Engineer: The surface our binder covers is mostly a face of beta strands, with a few adjoining loops, on a cadherin domain of human Cadherin-23. The binder is an 80-residue minibinder.

Target sequence: TKSTYQAEVMENSPAGTPLTVLNGPILALDADQDIYAVVTYQLLGAQSGLFDINSSTGVVTVRSGVIIDREAFSPPILELLLLAEDIGLLNSTAHLLITILDDNDNRPTF

Starting binder sequence: SPFNVNVKGSSRAAQIIRRILKNAESLAEFKRANPLSGKDMRIIRKVLRKFLRRLRKIARENPDLRRDAEQLMRDIRRVL

Folding the sequences together gives this model.
Amino acid sequence: TKSTYQAEVMENSPAGTPLTVLNGPILALDADQDIYAVVTYQLLGAQSGLFDINSSTGVVTVRSGVIIDREAFSPPILELLLLAEDIGLLNSTAHLLITILDDNDNRPTF
Amino acid sequence: SPFNVNVKGSSRAAQIIRRILKNAESLAEFKRANPLSGKDMRIIRKVLRKFLRRLRKIARENPDLRRDAEQLMRDIRRVL
Repeated sequence: TKSTYQAEVMENSPAGTPLTVLNGPILALDADQDIYAVVTYQLLGAQSGLFDINSSTGVVTVRSGVIIDREAFSPPILELLLLAEDIGLLNSTAHLLITILDDNDNRPTF
Repeated sequence: SPFNVNVKGSSRAAQIIRRILKNAESLAEFKRANPLSGKDMRIIRKVLRKFLRRLRKIARENPDLRRDAEQLMRDIRRVL
């Protein structure tokens, strides 16, 4: 029920890796009853092809056959549009901002 | 902003207008800031047309909100 969701994904994450939604979870509620109803979720935007969204749960994952490359984007922040729809009700919209994290290993060395 | 509507009141119809406004603003902002495919634009236009249909119903059934509903409809049509 937020206007903007902020999420993260590590670059080079394997297919099926869920995004970490920092102010989540992604959830649309029925405005009439302040409870969630049957809702279907979609992603739109130029970079939506990098991800899948479970239409029932709103969980966003890295799409099969995709490599998330932080250096392909400057800044490494992707903006997508979330649409939620309940049959017979109005659509709800939100922005999804995805930060692509560096996969550097920070293990200590001697 | 292409939207210049401020709806007051606690009625269910007023709440629906405010919800439509919020979501239409979000769509317009996204469209302005992001290149969109023809497929994405078709989906967005379908959503905006659903908003227009609901606003038309509200205007018909709620004379006290008609001016606001019709103004929002005009604003949405400019985004289409």

How do the two fit together?

Analyst: Every structure and binding outcome here is a computational prediction, not a measurement. Two binder helices lie against the target. The first runs along target residues Leu90 to His95 and reaches Glu79 to Leu81. The second covers target Leu44 and extends toward Glu85, Leu90 and Asn91.

Engineer: What happens when binder Ile43, in the second helix, is mutated to Tyr?

Analyst: Ile43 to Tyr is predicted to diminish binding sharply. The isoleucine rests against target Leu44, whereas the mutant cannot be placed on the target with confidence. The ring may be too bulky for this spot, so Ile43 stays.

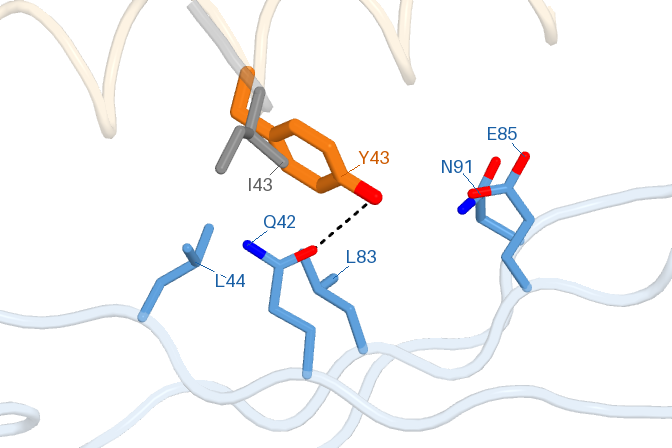
Binder Ile43 to Tyr near target Gln42, Leu44 and Leu83, with the old side chain gray, the new one orange and target residues blue. In every panel, a dashed line is a polar contact in that particular model; the discussion ignores those that don't recur across predictions.

Engineer: What about Phe30 to Met, in the binder's first helix?

Analyst: The calculation strongly disfavors it. Phe30 lies across target Gly45, Glu79, Leu80, Leu81 and His95, and with methionine no reliable complex emerges. Methionine is hydrophobic too, but a flexible chain probably cannot replace a broad, flat ring. Phe30 is retained.

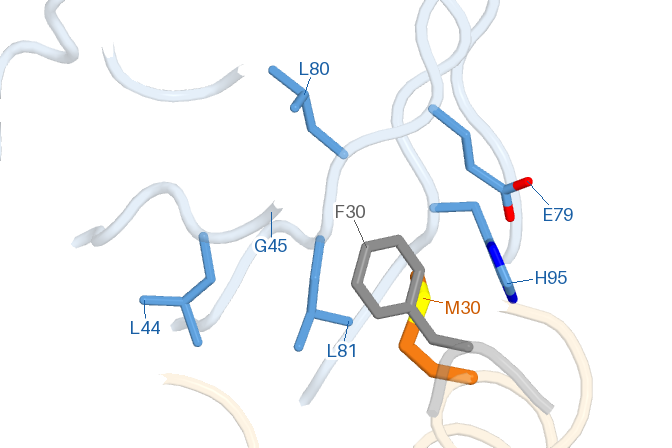
Binder Phe30 to Met, with target Gly45, Glu79, Leu80, Leu81 and His95.

Engineer: How does binder Ile43 to Thr fare?

Analyst: Predicted binding is essentially unchanged. Threonine meets target Leu44 as isoleucine does. Both branch at the beta carbon, which suggests that a compact shape suffices even with a hydroxyl attached. With no gain, the mutation is not adopted.

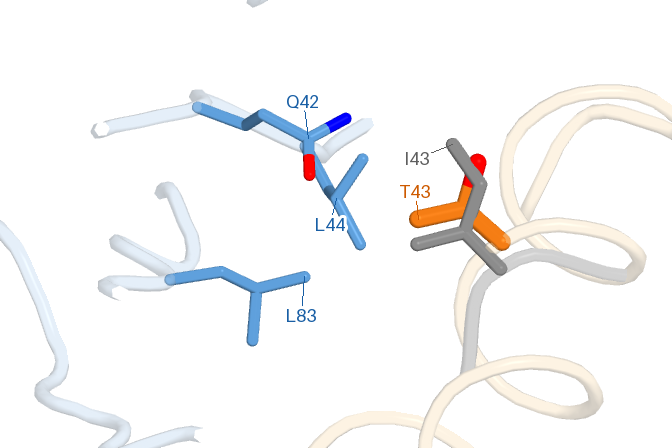
Binder Ile43 to Thr beside target Gln42, Leu44 and Leu83.

Engineer: And Ile43 to Val?

Analyst: The calculation is indifferent to this mutant too. Valine is one carbon smaller and still reaches target Leu44, so that carbon seems to add little. The starting sequence remains the best design so far.

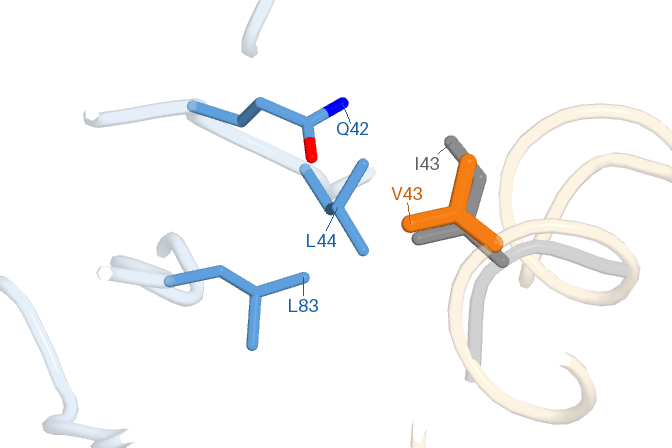
Binder Ile43 to Val beside target Gln42, Leu44 and Leu83.

Engineer: What does Leu27 to Lys do in the binder's first helix?

Analyst: It is heavily disfavored by the calculation and is dropped. Leu27 sits against target Leu81 and Thr93, while the lysine mutant has no dependable binding arrangement. A likely reason is the cost of burying a charge next to a leucine.

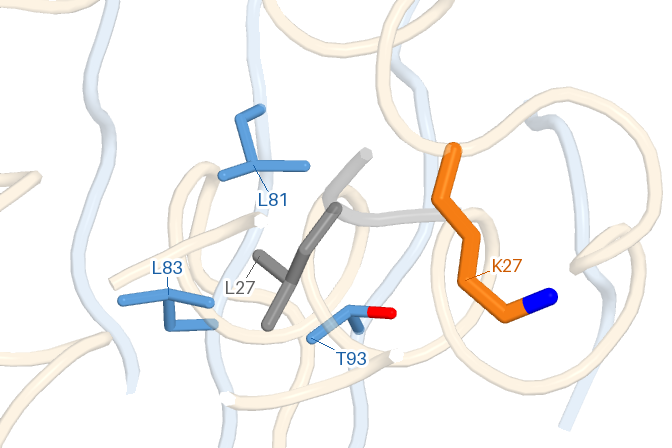
Binder Leu27 to Lys, overlaid on the earlier design's pose, with target Leu81, Leu83 and Thr93.

Engineer: Near the start of that helix, what about Arg12 to Met?

Analyst: That is predicted to diminish binding. Arg12 lies against target Asp32 and forms a salt bridge with it. Uncharged methionine cannot pair that way and keeps no lasting contact with the target, so the arginine stays.

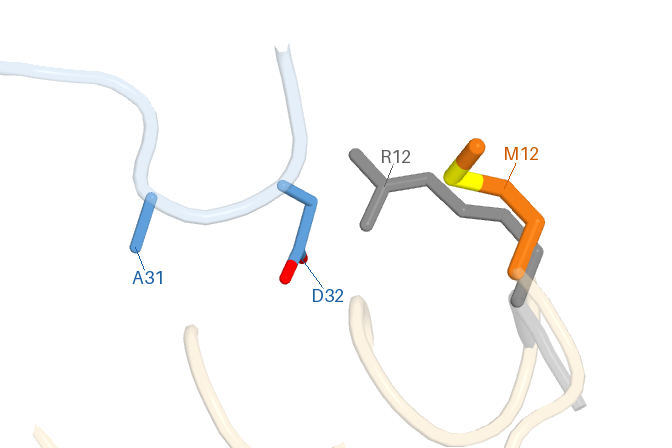
Binder Arg12 to Met near target Ala31 and Asp32.

Engineer: And Arg12 to Gln?

Analyst: Computed binding holds about level. Glutamine also gives up target Asp32 and finds no stable partner, so the lost salt bridge cannot by itself explain the methionine result. The position may prefer a polar side chain, but the contacts do not settle that. Arg12 is kept.

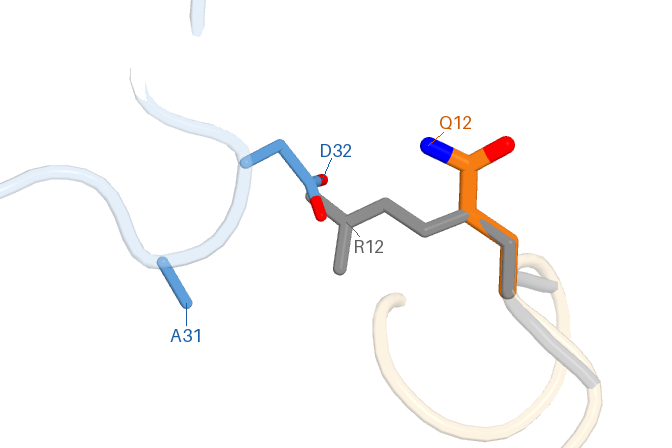
Binder Arg12 to Gln near target Ala31 and Asp32.

Engineer: Two turns along the same helix, how does Arg19 to Val come out?

Analyst: It is predicted to diminish binding greatly. Arg19 hydrogen bonds to target Ser92, and with valine the binder's placement becomes uncertain. Valine lacks the reach and the polar tip, and it is less suited to helices. Any of these could contribute, and the mutation is discarded.

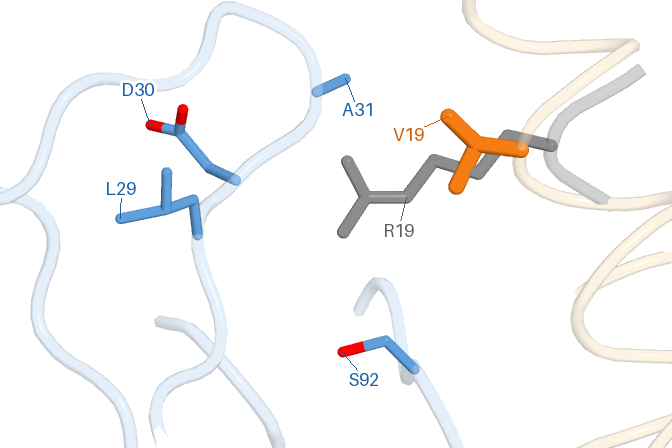
Binder Arg19 to Val, with target Leu29, Asp30, Ala31 and Ser92.

Engineer: What is the outcome for binder Leu27 to Tyr?

Analyst: The calculation disfavors it. Where leucine fits against target Leu81 and Thr93, tyrosine only grazes them. Elsewhere, binder Asn34 gains a hydrogen bond to target Glu79 and binder Ile44 meets target Leu83, apparently without making up the difference. Together with the lysine result, this suggests a site for a medium-sized nonpolar group. Leucine remains.

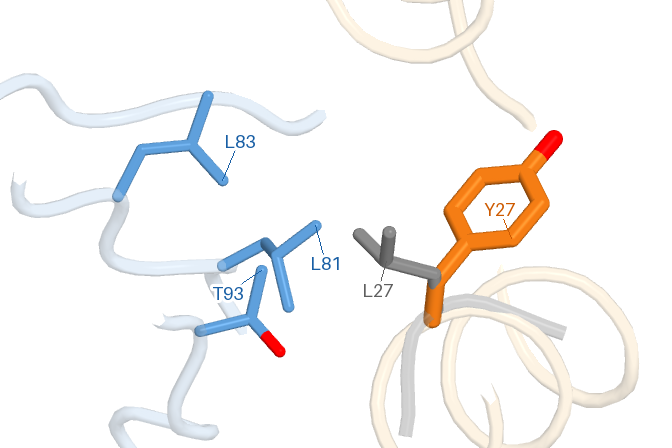
Binder Leu27 to Tyr, with target Leu81, Leu83 and Thr93.

Engineer: How about Glu29 to Tyr, also in the binder's first helix?

Analyst: It makes no real difference to predicted binding. Either side chain leans on target His95, so the negative charge appears dispensable and the ring offers no evident advantage. Glu29 stays.

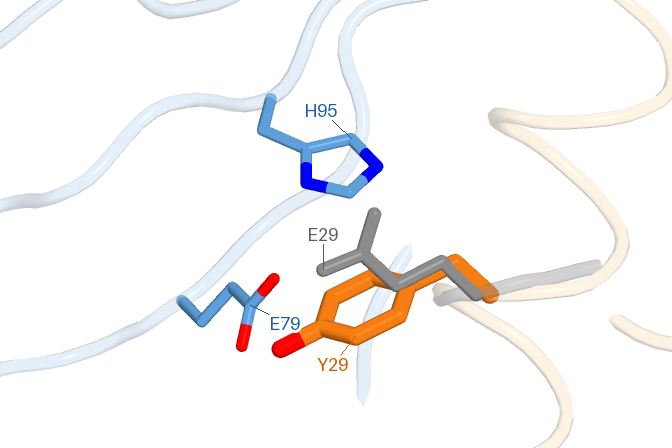
Binder Glu29 to Tyr near target Glu79 and His95.

Engineer: Next door, what does Phe30 to Arg do?

Analyst: This mutant is strongly disfavored by the calculation. Phenylalanine covers the patch around target Leu80 and Leu81, but arginine yields no trustworthy complex. Target Glu79 might look like a charge partner, yet the patch more likely needs an aromatic ring. The best design so far is still the starting one.

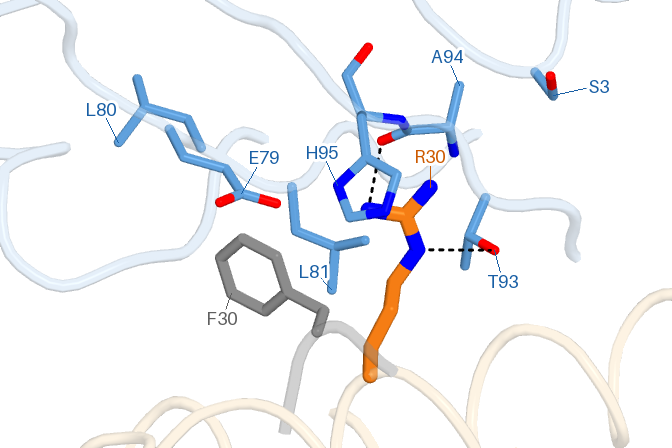
Binder Phe30 to Arg, with target Glu79, Leu80, Leu81 and His95.

Engineer: What about Ser26 to Thr, one turn earlier in that helix?

Analyst: It is predicted to boost binding. Ser26 hydrogen bonds to target Thr93 and His95, while threonine instead fits against target Thr93 and Ala94. Its extra methyl group may give a snugger fit that outweighs those bonds, since hydrogen bonds at a surface compete with water. This mutant becomes the best design so far.

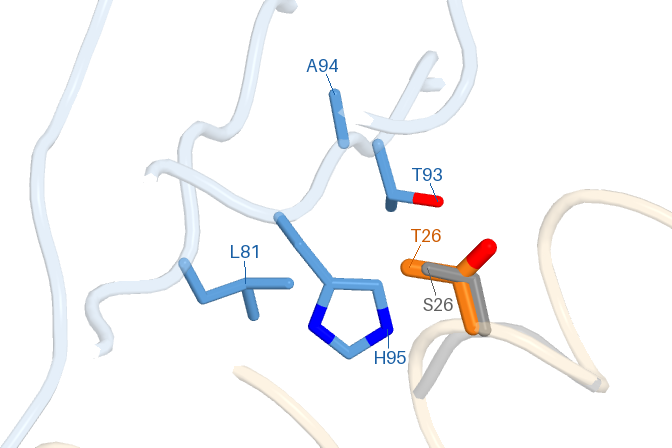
Binder Ser26 to Thr, with target Leu81, Thr93, Ala94 and His95.

Engineer: With Thr26 in the binder, how does Phe30 to Tyr compare?

Analyst: The calculation rates the two about equally. Tyrosine keeps contact with target Glu79, Leu80, Leu81 and His95, loses Gly45, and adds a hydrogen bond to the Glu79 backbone. Set beside methionine and arginine, it supports the idea that the ring is what matters. Phe30 is carried on.

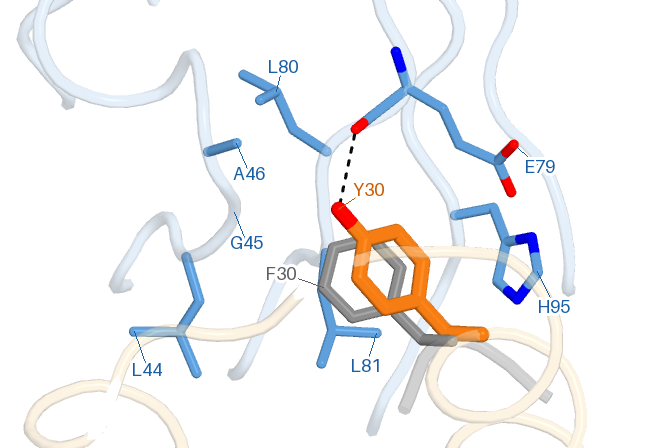
Binder Phe30 to Tyr, with target Gly45, Glu79, Leu80, Leu81 and His95.

Engineer: And Asn23 to Thr, in the binder's first helix?

Analyst: That mutation is favored by the calculation. Asn23 touches target Ser92 and hydrogen bonds to Thr93, whereas threonine rests on target Asn91 and hydrogen bonds to its backbone.

Other contacts shift as well. Binder Ile16 gains target Leu90, binder Leu36 gains target Gly45, and binder Thr26 trades target Ala94 for Leu81. Binder Leu27 and Glu29 lose target Leu81 and His95, respectively. The shorter side chain may let the helix settle differently, so the benefit need not come from the new bond alone. The best design so far now carries Thr23 and Thr26.

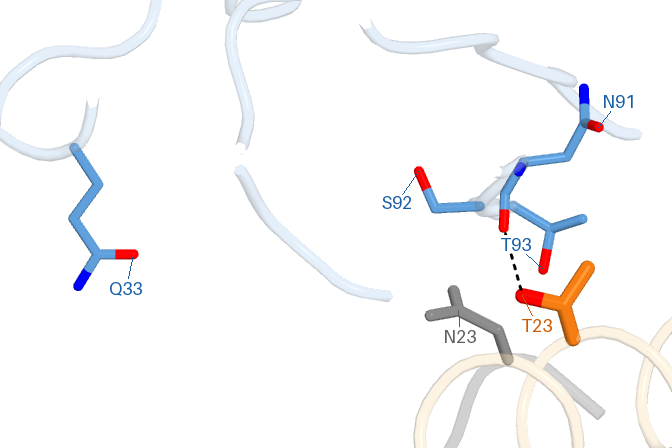
Binder Asn23 to Thr, with target Asn91, Ser92 and Thr93.

Engineer: On that design, what does Gln15 to Arg do in the first helix?

Analyst: Predicted binding stays about where it is. Gln15 has no consistent contact with the target, and arginine merely brushes target Asp32. Opposite charges probably add little when they meet so loosely. Gln15 is left in place.

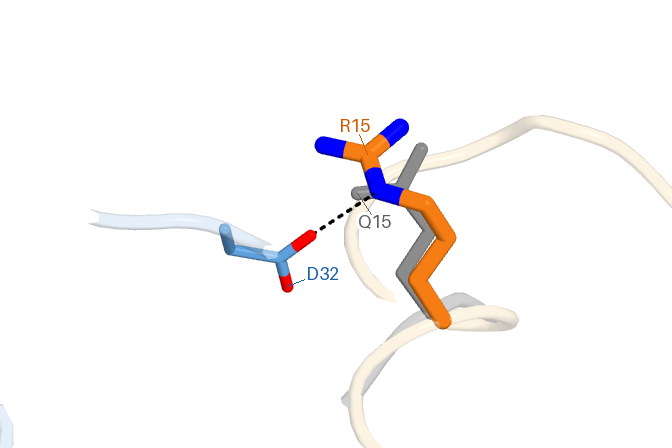
Binder Gln15 to Arg near target Asp32.

Engineer: What about Lys50 to Glu, in the binder's second helix?

Analyst: The mutation is predicted to diminish binding. Lys50 forms a salt bridge with target Glu85 and hydrogen bonds to target Asn91 and the Leu89 backbone. Glutamate retains only a faint contact with Leu89. Reversing the charge removes a hydrogen bond donor and probably repels Glu85, so lysine is kept.

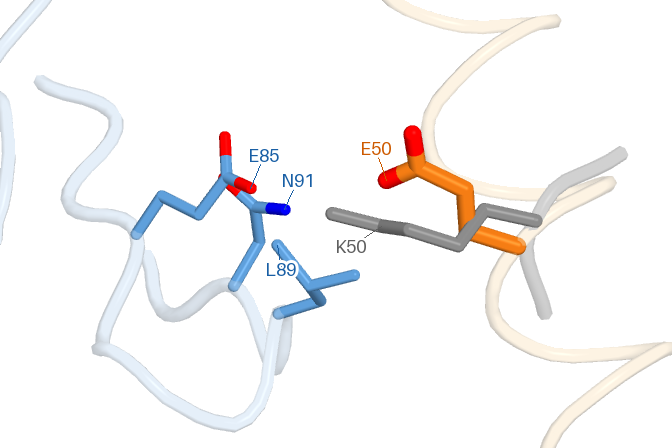
Binder Lys50 to Glu, with target Glu85, Leu89 and Asn91.

Engineer: Which design is best overall?

Analyst: The one combining Ser26 to Thr and Asn23 to Thr. The calculation favors it by a wide margin over the start, and its interface is modelled with confidence.

Final binder sequence: SPFNVNVKGSSRAAQIIRRILKTAETLAEFKRANPLSGKDMRIIRKVLRKFLRRLRKIARENPDLRRDAEQLMRDIRRVL

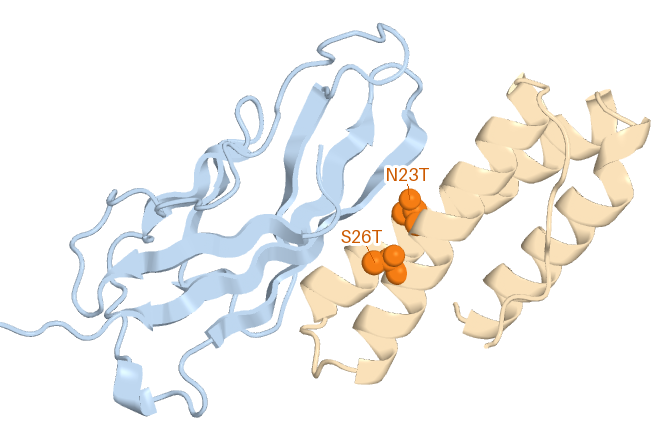
The whole final complex, with the target pale blue, the binder pale orange and the mutated binder side chains Thr23 and Thr26 as orange spheres.

Engineer: So what does this target want from a binder?

Analyst: The predictions favor close packing on its strands, supported by well-placed polar groups. On the binder's first helix, that means an aromatic ring at position 30 over target Leu80 and Leu81, leucine at 27, and threonines at 23 and 26 against target Asn91 and Thr93. Arginine is favored over valine at 19. In the final design, it lies on target Tyr36 and Leu90 and forms a salt bridge with Asp86.

On the second helix, the predictions favor lysine at 50, facing target Glu85, and a compact branched residue at 43, on target Leu44. Binder Ile16, Ile20 and Arg54 also cover target Leu90, binder Asp40 and Ile44 meet target Leu44, and binder Val47 and Phe51 meet target Asn91, though no mutant tests them. Binder positions 15 and 29 each tolerate the one substitution tried, and 12 accepts glutamine better than methionine.

The changes to avoid in the binder, by these predictions, are losing the ring at 30, a bulky ring at 27 or 43, a positive charge at 27, and a negative charge at 50.